Designing a minibinder against an ACT-domain protein from Halapricum

A surface that mixes exposed backbone, greasy side chains and charges poses an awkward chemical problem. A binder must cover the hydrophobic parts while replacing the hydrogen bonds that the polar groups would otherwise make with water. The site here was of this kind, with strands and leucine-rich helices bordered by loops carrying acidic and basic residues. It belonged to an ACT-domain-containing protein from Halapricum, a predicted allosteric regulator of homoserine dehydrogenase.

The target sequence, which may be one domain of the protein, was: MSETRTQAYTVRLELVDEPGELLRALEPIADNGGNLLSIFHERGNVTPRGRIPVEVDLEATPERFETIVEALREAGVNVVQAGQERYSEELTIVLVGHLVDTDLSDTLSRLRTEANSRVADLSLSAPEGTDDESSARLRLKADQGAVEETLAAVRTVADEKELRVIEPLAAGGGV

The starting design, a minibinder of 66 residues, was: MRELDLDDLKGGEVVDWYIELDKENDLVIIHFIVKTEDGFKEIPVYFDAKKPLELEIKNNKIKIRR

Predicted complex (target, then binder):
Amino acid sequence: MSETRTQAYTVRLELVDEPGELLRALEPIADNGGNLLSIFHERGNVTPRGRIPVEVDLEATPERFETIVEALREAGVNVVQAGQERYSEELTIVLVGHLVDTDLSDTLSRLRTEANSRVADLSLSAPEGTDDESSARLRLKADQGAVEETLAAVRTVADEKELRVIEPLAAGGGV
Amino acid sequence: MRELDLDDLKGGEVVDWYIELDKENDLVIIHFIVKTEDGFKEIPVYFDAKKPLELEIKNNKIKIRR
């Protein structure tokens, strides 16, 4: 019997846009031993059939992951993709500006879809209130070899929302 | 609108969240998806948009200072 240890997996789902559908979809994961790491709602990217794309990252043994995917499908959840997590690159950025007023949830959704990244950690500081300028430090996970493409997409989203991006030092700096 | 007591999140594991704006009432609503013994619940927490907020979400844990 091979050693059973947890691995990171990503499941991409499409949910009906109705109250409580996310919570119902998470039950098969929890019931079958999945440890939820993160969930990303694509609330601004509704499919033509009114479905909401959702990405769930979780830890489970390989055997439990197979059971989870089957349980999701048996519960009627549309599983679009399921497999080991592909996000092997990591970077930290800081966004500065009217983060909440320009719809922070939309900003994060666009980083997922346009930057092809996952937000692993968020630290928001709004010392004068969320209707004023604030900053957010984000730890992003990106596809292998895609850090520069992710940064370019971050810059595009930030520019459209008039946010300043503070990036990690460029490769040419030698630090 | 009165801020919700964050002790309601105590002992639960936050697995997801999203933000909703109510600009008419100067409110920010953060909806937390919390894993409990009975399954998952969605807990809306209301914040005054004009008061300080520090929010950190890391490793399924949330830290809020207001």
């Amino acid at each position: 019997m091979s050693e059973t240890r947890t691995q990171a997996y990503t499941v991409r789902l499409e949910l009906v846009d109705e109250p409580g559908e996310l919570l119902r979809a998470l039950e098969p994961i929890a019931d079958n031993g999945g440890n939820l790491l993160s969930i990303f709602h694509e609330r601004g990217n509704v499919t033509p059939r009114g479905r909401i794309p959702v990405e769930v990252d979780l830890e489970a043994t390989p055997e439990r992951f197979e059971t989870i995917v089957e349980a999701l499908r048996e519960a009627g959840v549309n599983v679009v993709q399921a497999g080991q997590e592909r996000y092997s690159e990591e970077l930290t950025i800081v966004l500065v500006g009217h983060l909440v007023d320009t719809d922070l949830s939309d900003t994060l959704s666009r980083l997922r879809t346009e930057a092809n990244s996952r937000v692993a950690d968020l630290s928001l500081s709004a010392p004068e209130g969320t209707d004023d300028e604030s900053s957010a430090r984000l730890r992003l996970k990106a596809d292998q070899g895609a850090v520069e493409e992710t940064l370019a997409a971050v810059r595009t989203v930030a520019d459209e929302k008039e946010l300043r991006v503070i990036e990690p030092l460029a490769a040419g700096g030698g630090v | 609108m009165r801020e919700l007591d964050l002790d309601d999140l105590k002992g639960g594991e936050v697995v997801d969240w999203y933000i909703e704006l109510d600009k008419e009432n100067d409110l920010v609503i953060i909806h937390f998806i919390v894993k409990t013994e009975d399954g998952f619940k969605e807990i809306p927490v209301y914040f005054d948009a004009k008061k300080p907020l520090e929010l950190e979400i890391k490793n399924n844990k949330i830290k809020i200072r207001r």

Every structure and effect described here came from a prediction model's assessment of the interface, and none was measured. At each step a script made an edit to the template, meaning the best design so far, and the result was compared with that template.

In the starting model, the binder's fourth strand paired through its backbone with the target's stretch from Leu122 to Ala126. The binder's first strand reached from target Leu36 and Ile39 across to Val100, Leu104 and Leu108, while binder Phe40, on the third strand, lay against a target helix.

The first step, Asn60Leu, was predicted to weaken binding. Binder Asn60 sat in the loop after the fourth strand and made a hydrogen bond to the backbone of target Leu36. With leucine there, the model could not place the binder with confidence, so there were no reliable new contacts to read. A leucine side chain cannot form hydrogen bonds, which suggested that this spot needed a polar partner for the target's backbone. The edit was dropped.

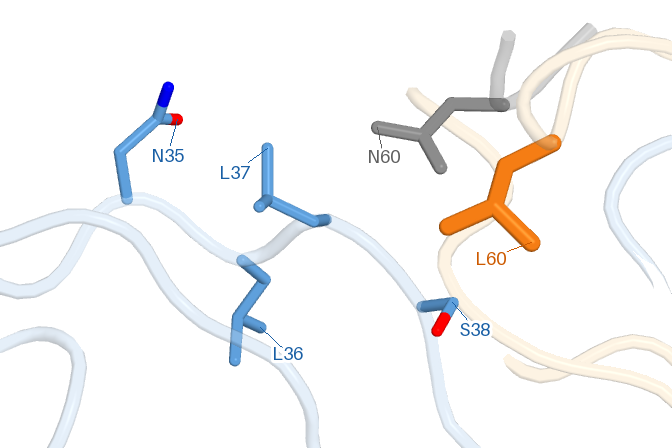
Asn60Leu near target Asn35, Leu36, Leu37 and Ser38, with the old side chain in gray, the new one in orange and target residues in blue. Dashes in these pictures mark polar contacts in a single prediction; the text counts only contacts that most of the models share.

With Leu21Ile, on the binder's first strand, predicted affinity was lower. Leucine had rested on target Val100, whereas isoleucine lay against Asp103 and Leu104 in a shifted pose. Elsewhere, binder Asp16 gained a hydrogen bond to the backbone of target Ile39 and binder Lys23 leaned on target Asp101, but binder Phe40 lost touch with target Leu36. The cost may have come from this rearrangement more than from isoleucine itself. The template kept Leu21.

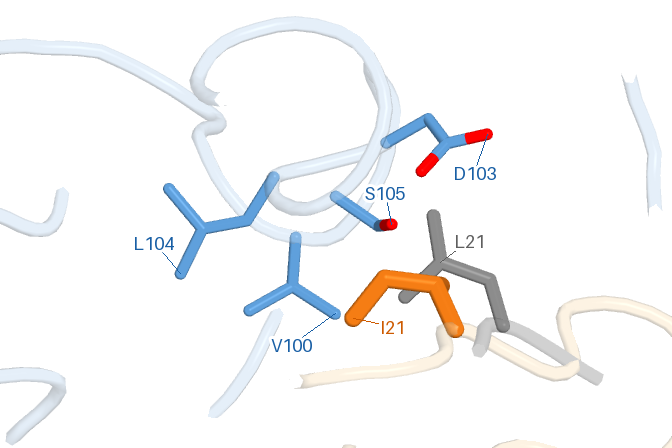
Leu21Ile, with the old binder laid onto the new pose, beside target Val100, Asp103, Leu104 and Ser105.

Leu21Lys, at the same position, left predicted affinity about where it was. The lysine traded packing on target Val100 for a salt bridge with Asp101. Meanwhile binder Lys23 lost its hydrogen bond to the Asp101 backbone, and binder Leu53 came away from target Thr130. The new charge pair plausibly did no more than offset those losses, and it was not kept.

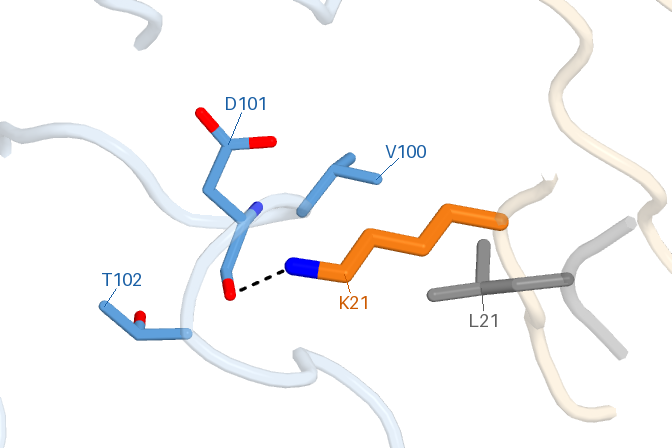
Leu21Lys with target Val100, Asp101 and Thr102.

Glu42Lys, on the binder's third strand, made no appreciable difference to the modelled interaction. The glutamate had only grazed target Leu23, and the lysine found no consistent partner. Even a reversal of charge can pass unnoticed at a position so little engaged. Glu42 stayed.

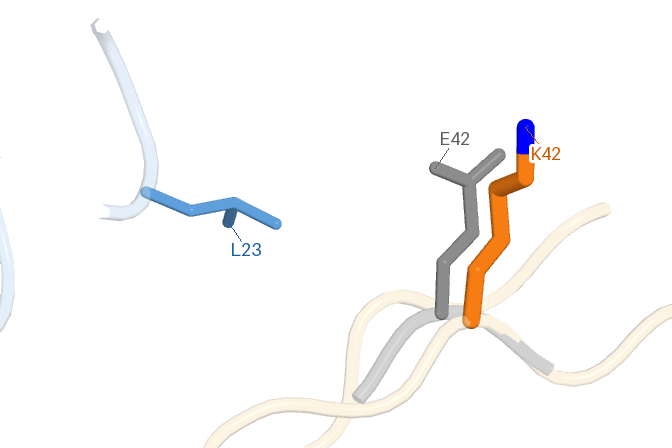
Glu42Lys with target Leu23.

After Ile19His, the design was about as likely to bind as before, by the model. Binder Ile19, on the first strand, had packed on target Leu104 while its backbone bonded to Ser105. Histidine preserved both, reached Val100 and Asp103, and added hydrogen bonds to the backbone of Leu104 and Ser105. Binder Trp17 also picked up target Leu104, but binder Leu21 lost target Val100 and binder Lys23 lost its bond to target Asp101. Gains at one residue seemed to have been paid for by its neighbours, and the template was unchanged.

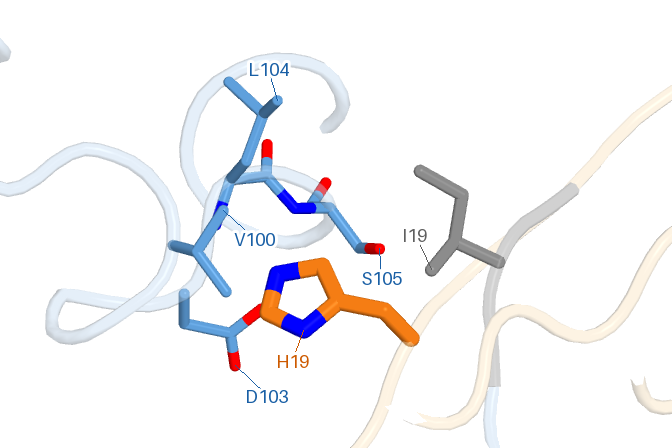
Ile19His among target Val100, Asp103, Leu104 and Ser105.

The next step, Glu54Phe, neither strengthened nor weakened predicted binding. On the binder's fourth strand, the glutamate had both touched and hydrogen-bonded to target Ser125. Phenylalanine gave up the hydrogen bond and spread across Ser125 and Pro127. Aromatic rings often sit well against proline, but here that looked like an even exchange, so Glu54 remained.

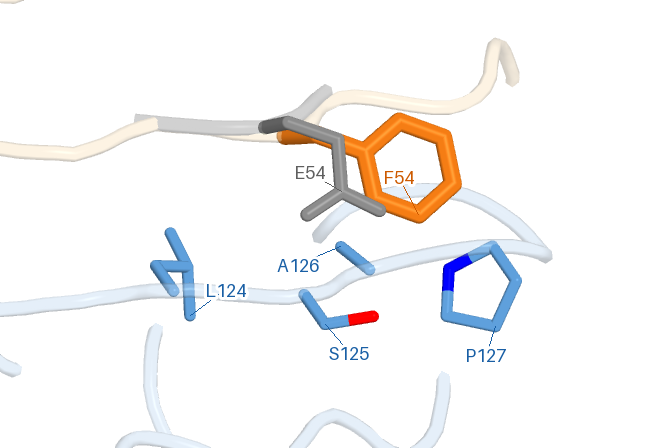
Glu54Phe alongside target Leu124, Ser125, Ala126 and Pro127.

Lys58Glu was predicted to diminish binding. Binder Lys58, further along the fourth strand, had lain against target Asp121, and the glutamate variant yielded no trustworthy pose. Replacing a positive side chain with a negative one directly beside an aspartate probably introduced repulsion, although without a dependable structure this remained an inference. Lysine was retained.

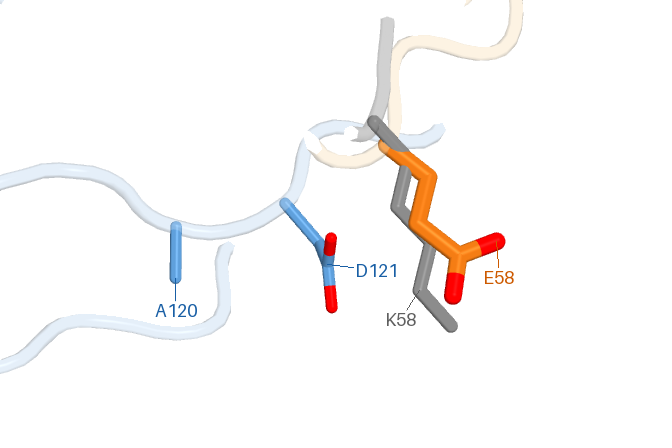
Lys58Glu next to target Ala120 and Asp121.

One residue further on, Asn59Asp left the modelled interaction essentially unchanged. This binder loop residue had only brushed target Asp121, and the aspartate put a like charge in its vicinity. In contrast to position 58, the extra negative charge carried no evident cost, perhaps because a loosely engaged loop residue can stay surrounded by water. It was not adopted.

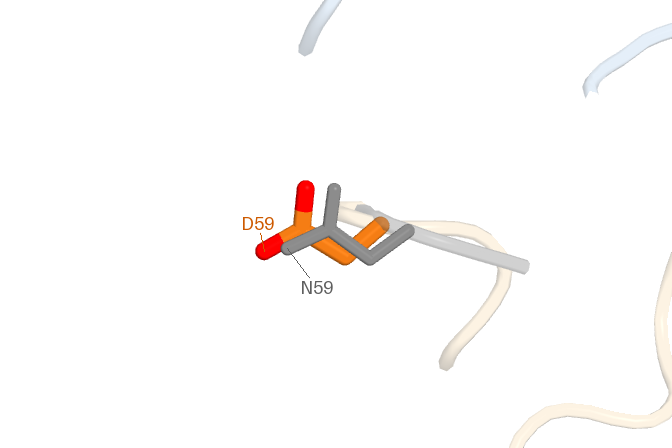
Asn59Asp, with no target residue close enough to be drawn.

With Tyr18Trp, the modelled interaction got stronger. The tyrosine, on the binder's first strand, had packed on target Arg43, and tryptophan covered both Arg43 and His41. Its larger ring system offers a broad face to the flat groups of arginine and histidine, which may explain the gain. This design became the template.

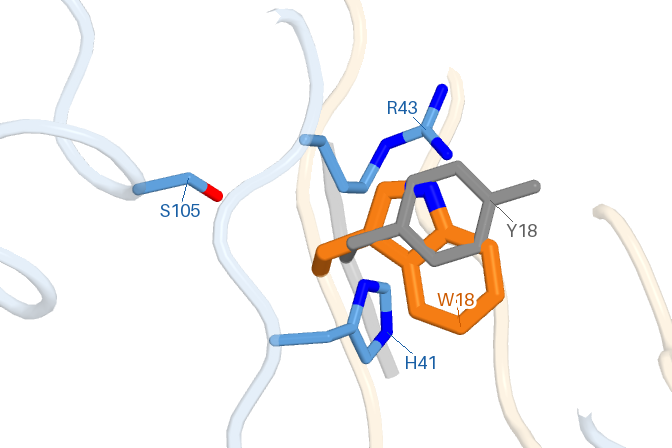
Tyr18Trp with target His41, Arg43 and Ser105.

Val15Leu, on the same strand, was predicted to boost binding. Valine had touched target Leu36, while the longer leucine reached Ile39 as well, and its backbone hydrogen-bonded to the backbone of Ile39. Binder Asn60 gained a bond to the backbone of target Leu37. Binder Asp16 and Trp18 both lost contact with target His41, but fuller hydrophobic packing and the new backbone pairing apparently outweighed that. Leu15 was carried forward together with Trp18.

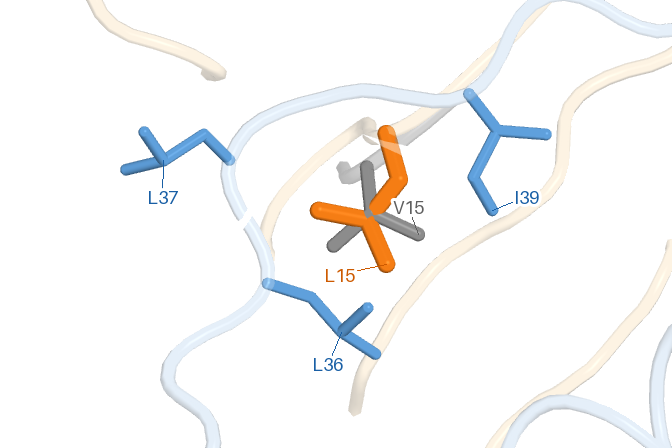
Val15Leu against target Leu36, Leu37 and Ile39.

Next came Asp16Glu, and predicted affinity was higher. In the template, binder Asp16 packed on target Ile39 and formed a salt bridge with Arg43. Glutamate kept these contacts and also lay against His41, hydrogen-bonding to both its side chain and its backbone. The charge was the same, so the likely benefit was the reach of an extra methylene group. Although binder Ile33 lost its contact with target Leu23, Glu16 joined the template.

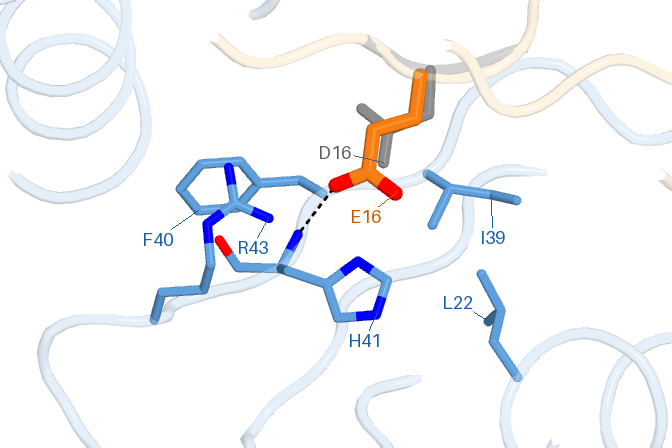
Asp16Glu with target Leu22, Ile39, Phe40, His41 and Arg43.

Ala49Gln had no clear effect on predicted binding. This binder loop residue made backbone-to-backbone hydrogen bonds with target Thr130 and Asp131 and rested on Asp131, and glutamine did the same. A contact made mainly through the backbone can be indifferent to the side chain. Elsewhere, binder Glu16 lost its salt bridge with target Arg43. Alanine stayed in place.

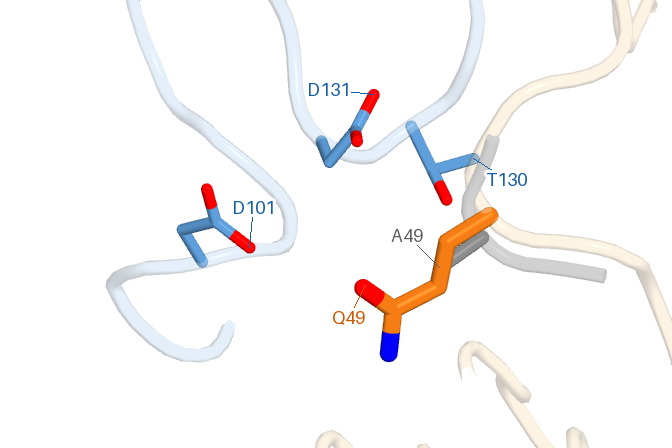
Ala49Gln near target Asp101, Thr130 and Asp131.

Trp17Tyr made the design more likely to bind, by the model. On the binder's first strand, tryptophan had packed against target Leu104, Leu108 and Leu122, and tyrosine kept only Leu108 and Leu122. The salt bridge from binder Glu16 to target Arg43 also disappeared, as did a contact between binder Leu21 and target Asp101. These losses did not explain the improvement, though the smaller ring may have fitted more comfortably among the leucines. Tyr17 was carried forward.

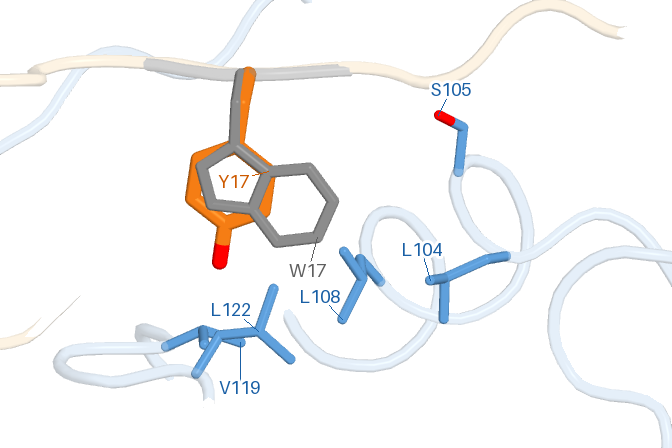
Trp17Tyr among target Leu104, Ser105, Leu108, Val119 and Leu122.

Under Glu54Gln, predicted affinity held steady. The binder's glutamate had packed and hydrogen-bonded on target Ser125, whereas glutamine only skimmed Leu124 and Ser125. Taken with the phenylalanine result, this suggested that neither the charge nor the side-chain hydrogen bond mattered much here. The template kept its glutamate.

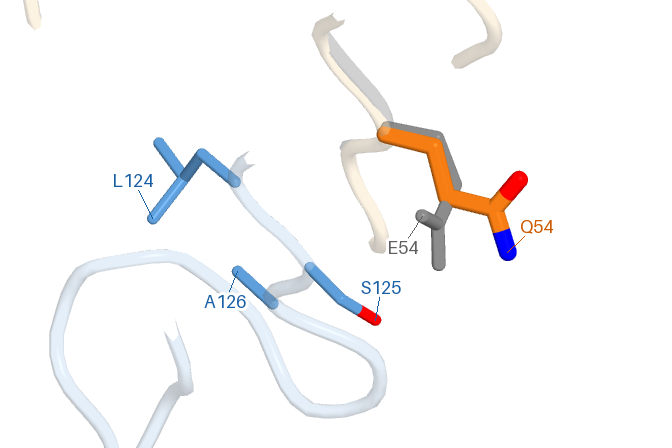
Glu54Gln alongside target Leu124, Ser125 and Ala126.

Ile19Phe left the modelled interaction about as strong as before. Like isoleucine, phenylalanine packed on target Leu104 and bonded through its backbone to Ser105, and its ring extended to Leu124. Binder Val28, on the second strand, switched from target Val100 to Thr130. As with histidine, a larger residue at position 19 redistributed contacts without a net predicted gain, and Ile19 remained.

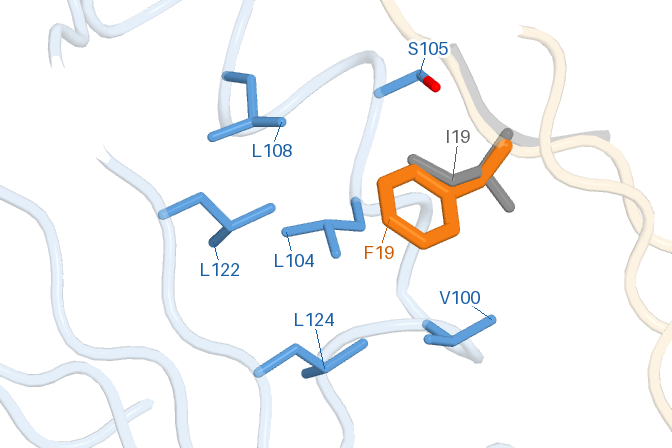
Ile19Phe among target Val100, Leu104, Ser105, Leu108, Leu122 and Leu124.

Leu21Ile, tried again on the current template, produced no real change in predicted affinity. This time isoleucine sat on target Val100 just as leucine did. That was consistent with the earlier penalty having come from the shifted pose, and it showed that an edit's effect can depend on the sequence around it. Leu21 was kept.

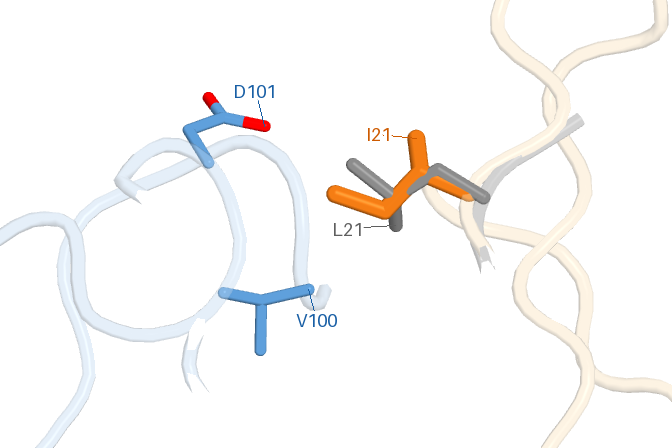
Leu21Ile beside target Val100 and Asp101.

The best design overall carried Val15Leu, Asp16Glu, Trp17Tyr and Tyr18Trp, all adjacent on the first strand. Its predicted binding was far stronger than that of the starting design, and the model placed its interface with confidence.

Its sequence was: MRELDLDDLKGGEVLEYWIELDKENDLVIIHFIVKTEDGFKEIPVYFDAKKPLELEIKNNKIKIRR

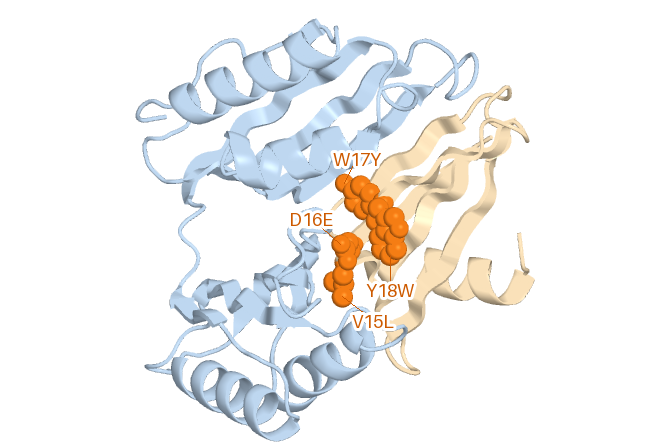
The whole final complex, with the target in pale blue, the binder in pale orange and the side chains that differ from the start as orange spheres.

For this target, the predictions favored a binder whose first strand matched each patch in both size and chemistry. That meant leucine at 15 against target Leu36 and Ile39, glutamate at 16 to reach His41, tyrosine at 17 against Leu108 and Leu122, and tryptophan at 18 on Arg43. Backbone hydrogen bonds tied binder Ala49, Leu53, Leu55 and Ile57 to the target between Leu122 and Asp131. Binder Ile33 and Phe40 covered the helix around target Leu23, and binder Lys50 paired with target Asp131. These supporting side chains were mostly untested, so their importance rested on contacts alone.

The predictions also favored lysine at binder position 58, beside target Asp121, and a polar residue such as asparagine at 60, facing the target's backbone. Positions 19, 42, 49, 54 and 59 tolerated the substitutions tried without rewarding them, and nothing tried at 21 improved on leucine. The things to avoid, by the model, were an acid at 58, a purely hydrophobic side chain at 60, and bulk added simply to collect more contacts.